Interviewer: The target is an acylphosphatase from Actinomycetes: MADQSADRPAPSRGCTTGRLLRVSGRVQGVFFRASTQSEAEDLSLTGWVRNTDQGDVEVLIGGQGPAVDALIRWCHRGPEKARVDHVDERGATDEELASLPASGFEIRR

The starting nanobody, numbered sequentially, is: QVQLVESGGGLVQAGGSLRLSCAASGSISGLLVMGWYRQAPGKQRELVATITFGGSTKYADSVKGRFTISRDNAKNTVYLQMNSLKPEDTAVYYCRHILASPYGVTRYWGQGTQVTVSS

Modelled complex:
């Protein structure tokens, strides 16, 4: 059986795209993490966002490709009070993909 | 450019059913998520259900098993089938669409449709 969820609504199986972002600029102390979480939840994405010791925001994003792309585009702007200078992005490693929450988007320390 | 028009609200007895519809007019490209929210008097607007362009659904715990969200791709229309209605479901129901944009997303809201469930 190709679908293990035969007794549930037949979900659309999209490819899970995993990306890691490092967002630099005036991005801490401006509600970046909370805003990213809200945007990601609206898009049904999983992952997490955290502040780094270097003053950046780091975001791990998992989900369907077009929604992942939309969150990345949002991160180039950020919340109103942010000034985003640069967004570095790369594919998530296998270990990072395995670490994605089963559901939801977390704020991490 | 996108206008959302809800229909299907009204007055219904507890235990009854209603089907809400939300049709989008105008040019639509990049549709990512469609959904329903509700706001009861004196309360904050809350999520009821969403459906992604890929068909994945999400429901508030309070409506699971009673409400079903679905979509008609050809008409850019989202539906909410509401069964086993309770007085607690009384609220204004709002449709929302989320579309891709060059800067992330653009969110569109309907004007709302009243649902009143009498005991």
């Amino acid at each position: 059986m190709a679908d293990q969820s035969a007794d549930r609504p037949a979900p659309s199986r999209g490819c899970t795209t995993g990306r890691l972002l490092r967002v630099s600029g005036r991005v801490q102390g401006v509600f970046f993490r909370a805003s990213t979480q809200s945007e990601a939840e609206d898009l049904s994405l999983t992952g997490w966002v955290r502040n780094t010791d270097q003053g950046d925001v780091e975001v791990l994003i998992g989900g369907q490709g077009p929604a992942v792309d939309a969150l990345i585009r949002w991160c180039h702007r950020g919340p109103e009070k942010a000034r985003v200078d640069h967004v570095d992005e790369r594919g998530a490693t296998d270990e990072e993909l395995a670490s994605l929450p089963a559901s939801g988007f977390e704020i991490r320390r | 450019q996108v206008q959302l028009v809800e229909s299907g609200g009204g007055l219904v007895q507890a235990g009854g059913s209603l089907r809400l519809s939300c049709a989008a007019s105008g040019s639509i490209s990049g549709l990512l998520v469609m959904g329903w929210y509700r706001q009861a008097p004196g309360k904050q607007r809350e999520l009821v259900a969403t459906i992604t362009f890929g068909g994945s659904t999400k429901y508030a715990d309070s409506v699971k098993g009673r409400f079903t969200i679905s979509r008609d791709n050809a008409k850019n229309t989202v539906y909410l089938q509401m069964n086993s209605l309770k007085p607690e479901d009384t609220a204004v129901y709002y449709c929302r669409h989320i579309l891709a944009s060059p800067y992330g997303v653009t969110r569109y809201w309907g004007q709302g449709t009243q649902v009143t469930v009498s005991s």

Designer: All structures and binding effects here are inferred by computation, not measured.

Interviewer: The first trial swaps the binder's S to P at position 101 and Y to D at 103, both in CDR3. What happens?

Designer: S101 makes a backbone hydrogen bond to target R73, while Y103 grazes target R73, W74 and R77. The pair is predicted to be very harmful. No reliable binding arrangement emerges, and neither swap can be singled out.

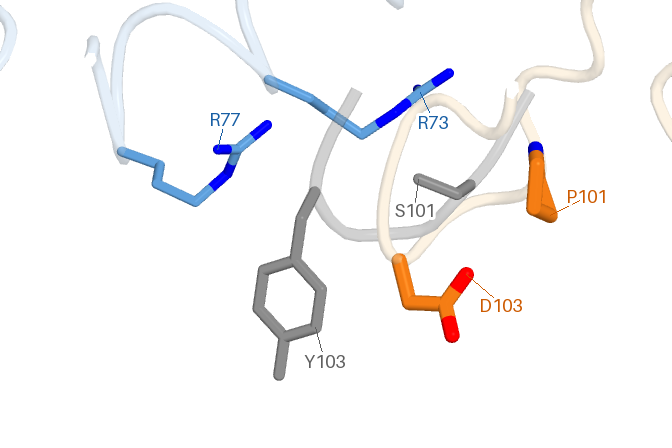
S101P and Y103D overlaid on the earlier pose near R73 and R77, with old side chains gray, new ones orange and target residues blue. Dashes in these pictures mark polar contacts in a single prediction; the description keeps to bonds found in a majority of the models.

Interviewer: What about R to Y at position 107, also in CDR3?

Designer: R107 forms salt bridges with target E39 and D42. The swap is computed to be strongly unfavorable. The placement becomes uncertain, probably because neutral tyrosine cannot balance those acids.

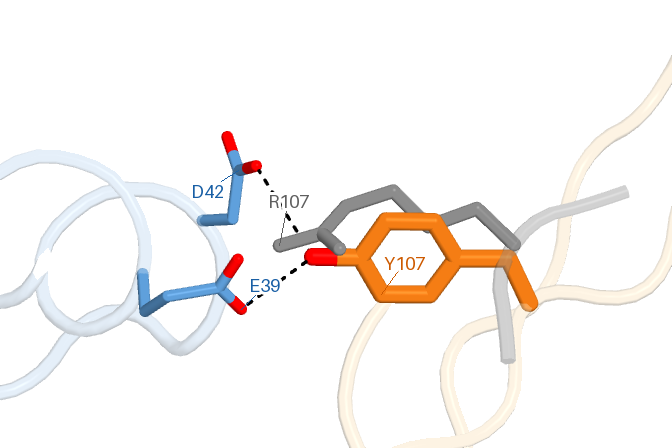
R107Y with target E39 and D42.

Interviewer: And T to Q at position 52, in CDR2, with I to H at 98, in CDR3?

Designer: T52 brushes target S44 and Q64, and I98 rests against target D42. Together they are predicted to be very harmful. The complex is too uncertain to interpret, so we keep the starting design.

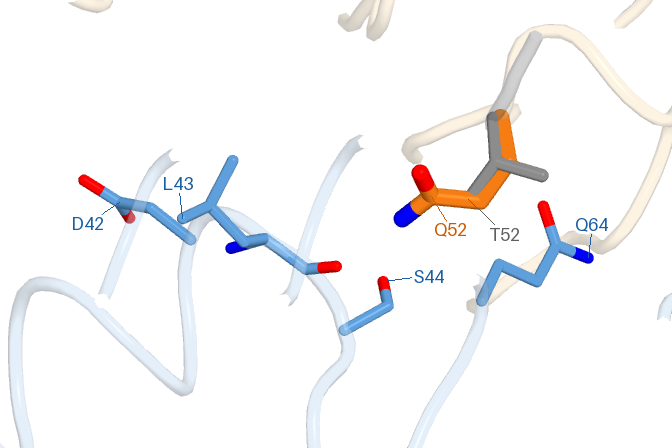
T52Q overlaid on the earlier pose near target D42, L43, S44 and Q64.

Interviewer: Suppose we swap only I to V at position 98?

Designer: That shortens the side chain lying against target D42, and is computed to be unfavorable. Valine only skims target D42 and L43, suggesting that isoleucine's extra carbon fills useful space.

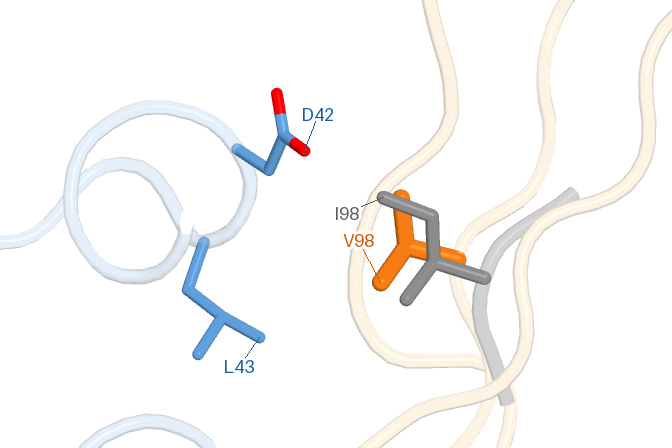
I98V with target D42 and L43.

Interviewer: How about F to I at position 53, in CDR2?

Designer: F53 sits against target Q64 and P66. The swap is predicted to be helpful, giving a new best design so far. Isoleucine only brushes Q64, so the contacts don't explain the gain.

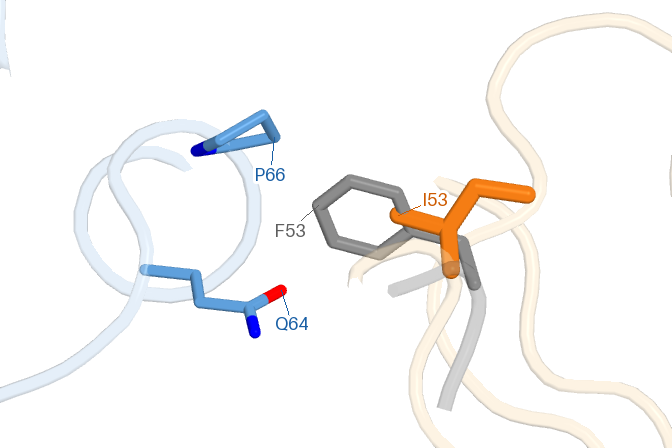
F53I with target Q64 and P66.

Interviewer: What does R to Y at position 96, in CDR3, do?

Designer: R96 has a salt bridge with target D42. Replacing it is computed to be highly unfavorable. Tyrosine hardly reaches D42, and the lost charge pairing is the likely cost.

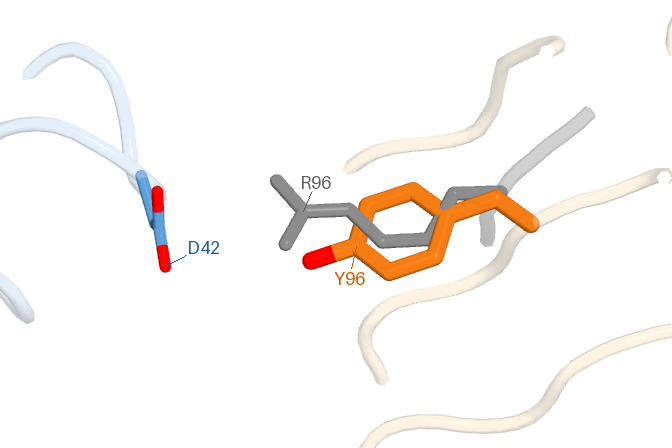
R96Y with target D42.

Interviewer: Take P to Y at position 102 with Y to M at 103.

Designer: P102 grazes target R73, and Y103 now leans on target R77. This trial is predicted to be harmful. The new tyrosine brushes R73 and R77 while methionine keeps the R77 contact, leaving no obvious explanation.

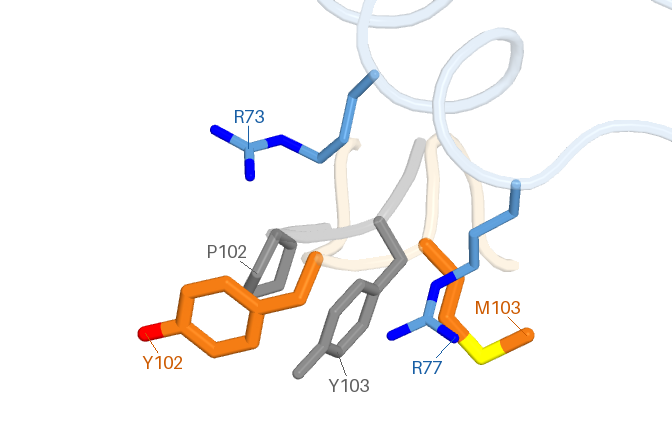
P102Y and Y103M near target R73 and R77, with the old binder overlaid on the new pose.

Interviewer: And G to A at position 54, in CDR2, with R to S at 107?

Designer: G54's backbone hydrogen-bonds to target Q64, and R107 pairs with target E39 and D42. The combination is computed to be strongly unfavorable, with no dependable placement. Losing arginine's charge could suffice, though alanine may contribute.

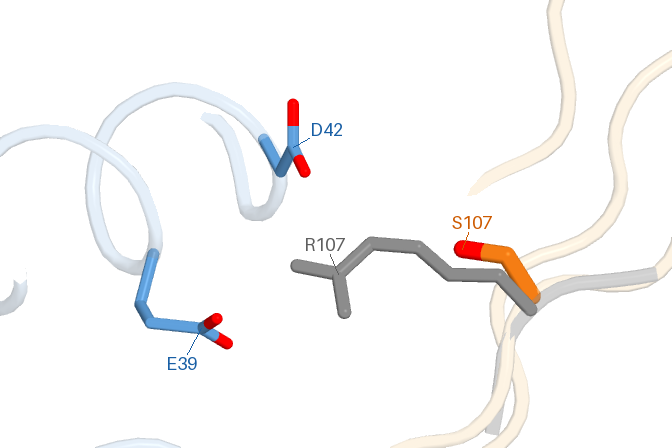
R107S overlaid on the earlier pose near target E39 and D42.

Interviewer: What of S to D at position 101 with R to Y at 107?

Designer: S101 bonds through its backbone to target R73, and R107 bridges target E39 and D42. The pair is predicted to be very harmful, leaving the binding arrangement unresolved. Tyrosine at 107 does that alone, so we learn little about the aspartate.

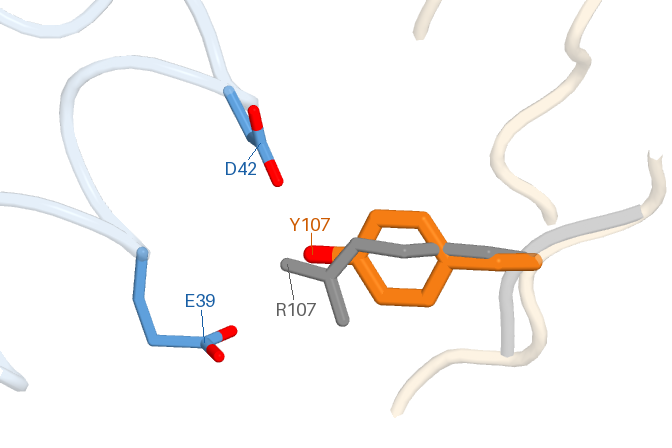
R107Y overlaid on the earlier pose near target E39 and D42.

Interviewer: How does T to D at position 52 fare?

Designer: In the best design so far, T52 hydrogen-bonds to target Q64. The swap is computed to be favorable, and we carry it forward. Aspartate only skims target S44 and Q64, but binder I53 settles against target P66, which may explain the benefit.

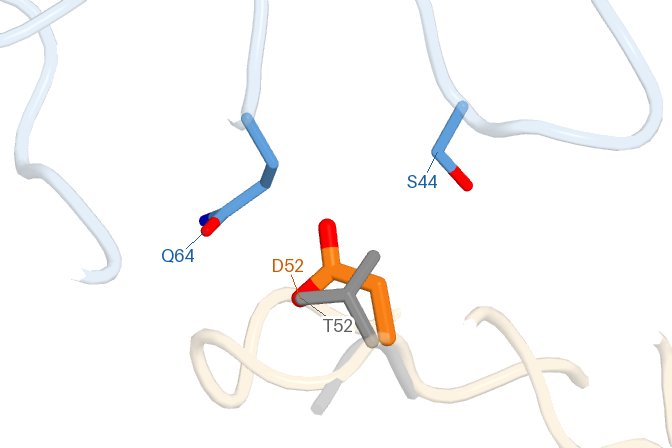
T52D with target S44 and Q64.

Interviewer: Consider I back to F at position 53, with R to Y at 107.

Designer: I53 lies against target Q64 and P66, while R107 pairs with target E39 and D42. These swaps are predicted to be very harmful. The placement is again unreliable, most likely from losing the salt bridges.

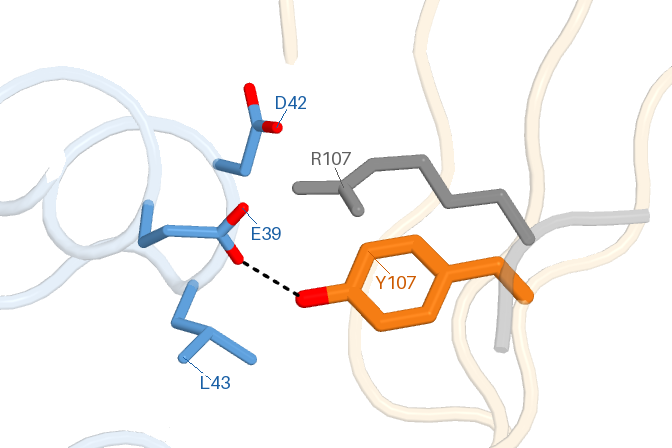
R107Y with target E39, D42 and L43.

Interviewer: And R to P at position 96?

Designer: R96 supplies a salt bridge to target D42. Proline is computed to be highly unfavorable, yielding no trustworthy complex. Like tyrosine it lacks the charge, and it may also distort the backbone.

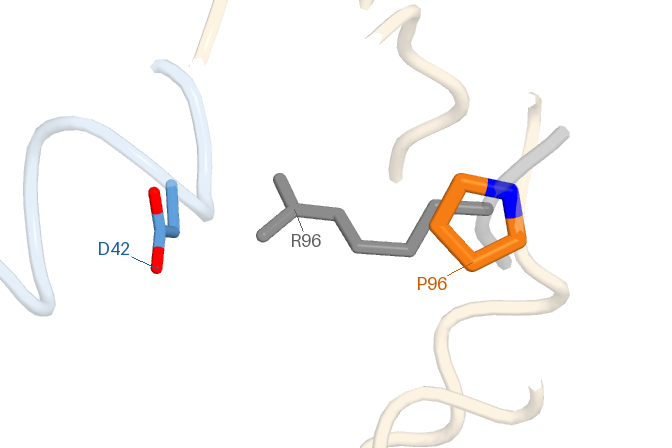
R96P with target D42.

Interviewer: What about L to Q at position 32, in CDR1?

Designer: L32 nestles against target L43 and P66. The swap is predicted to be very harmful. Glutamine merely grazes target Q64, P66 and A67, and binder I53 loses its hold on P66. A polar amide probably suits this hydrophobic patch poorly.

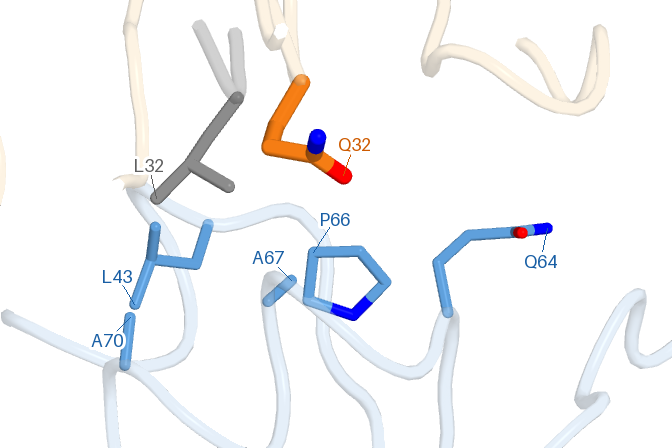
L32Q with target L43, Q64, P66, A67 and A70.

Interviewer: What follows from M to S at position 34, in CDR1, with S to N at 101?

Designer: M34 has no consistent target contact, and S101 now only brushes target R73. The pair is computed to be favorable and becomes the best design so far. N101 makes a backbone hydrogen bond to R73, binder L32 gains contact with target A67, and S34 still touches nothing steadily. The loops may sit better, but neither swap can take sole credit.

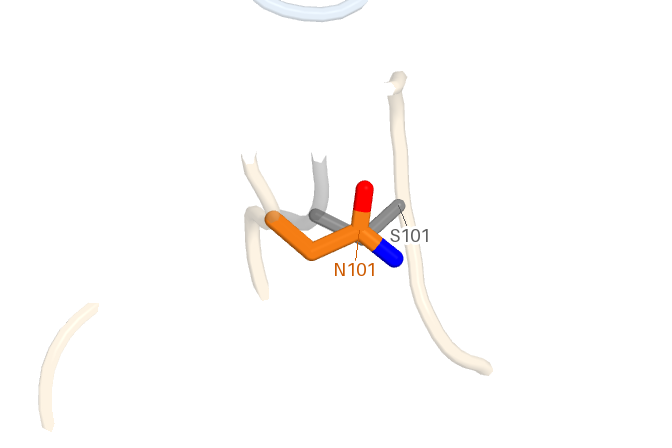
S101N, with no target residue close enough to be drawn.

Interviewer: And Y to F at position 103?

Designer: Y103 rests on target R77. The swap is predicted to be harmless but no better, so tyrosine stays. Phenylalanine keeps the contact, suggesting the hydroxyl is dispensable.

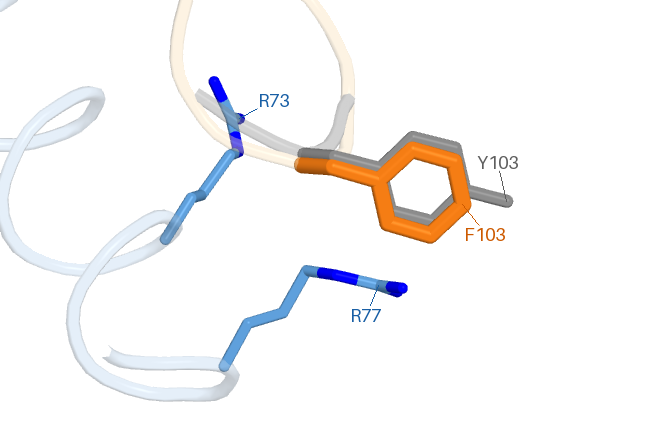
Y103F with target R73 and R77.

Interviewer: How about I to V at position 98 with G to S at 104?

Designer: I98 lies against target D42, and G104 skims target A70, R73 and W74. Together they are computed to be strongly unfavorable. Valine only grazes target D42 and L43, and serine makes no steady contact. Binder L32 also loses target L43, and binder Y103 loses target R77. Serine may compound valine's earlier cost by shifting the loop.

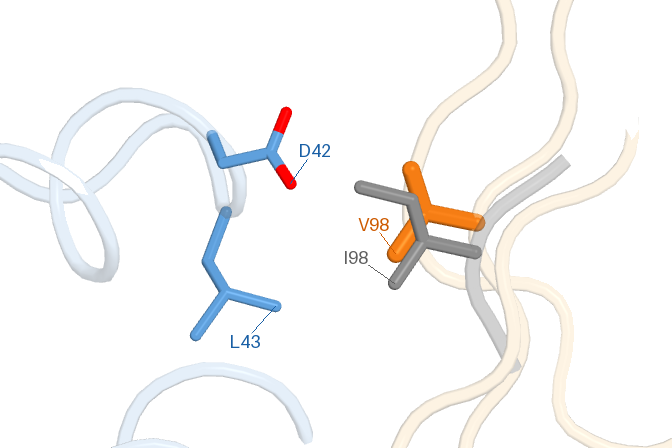
I98V with target D42 and L43.

Interviewer: What if we swap I to Q at position 98?

Designer: Isoleucine provides close nonpolar contact with target D42. Glutamine is predicted to be very harmful. It hydrogen-bonds to D42's backbone, but binder Y103 loses contact with target R77. Apparently that bond cannot replace isoleucine's fit.

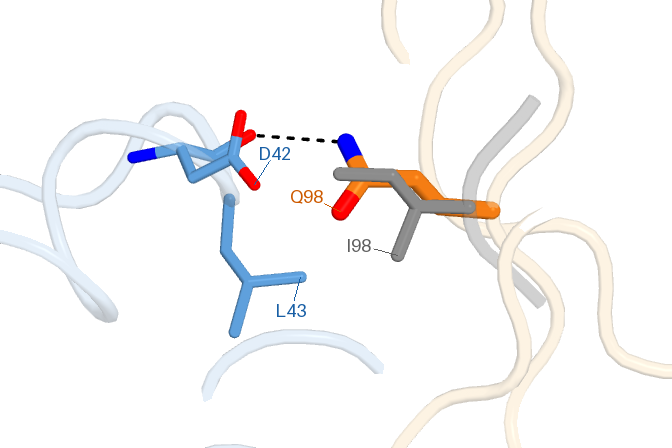
I98Q with target D42 and L43.

Interviewer: And G to N at position 30, in CDR1?

Designer: G30 makes no lasting target contact. The swap is predicted to be harmless, with no gain, so glycine stays. Asparagine doesn't engage the target either, which probably explains the indifference.

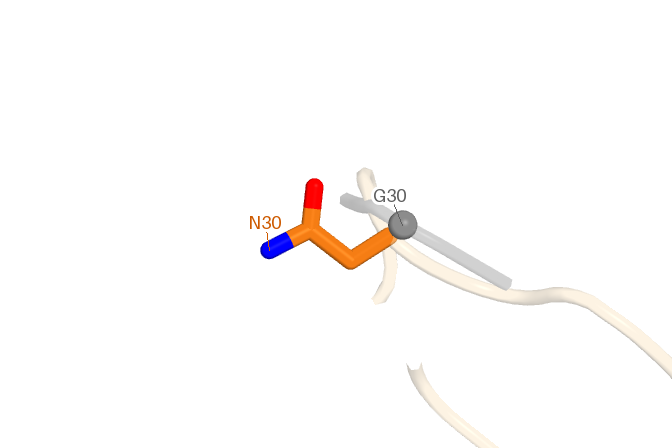
G30N, with no target residue close enough to be drawn.

Interviewer: Which design is best overall?

Designer: It carries M to S at 34, T to D at 52, F to I at 53 and S to N at 101. It is computed to be far more favorable than the start, with a confidently predicted interface: QVQLVESGGGLVQAGGSLRLSCAASGSISGLLVSGWYRQAPGKQRELVATIDIGGSTKYADSVKGRFTISRDNAKNTVYLQMNSLKPEDTAVYYCRHILANPYGVTRYWGQGTQVTVSS

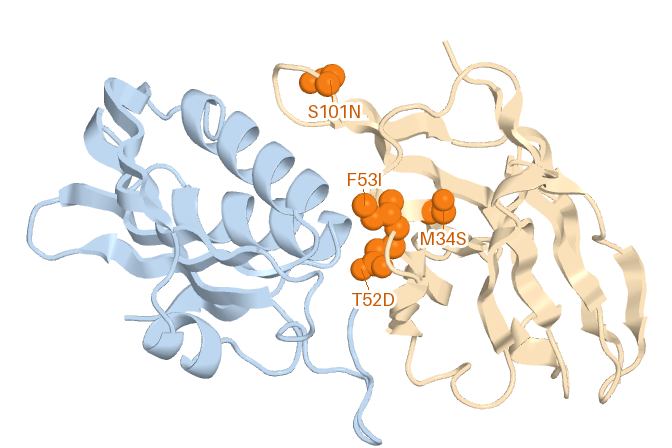
The final complex, with the target pale blue, the binder pale orange and the changed side chains as orange spheres.

Interviewer: What does this target want from a binder?

Designer: The predictions favor positive charge facing its acidic helix: binder R96 against target D42, and binder R107 against target E39 and D42. They favor hydrophobic side chains around target L43 and P66, supplied by binder L32, V33, I53 and V105, although 33 and 105 are untested.

On the binder, they also favor isoleucine at 98, aspartate over threonine at 52, and S34 paired with N101, whose backbone bonds to target R73. Either tyrosine or phenylalanine at 103 suits target R77. They argue against removing either arginine, putting glutamine at 32 or 98, or shortening I98 to valine.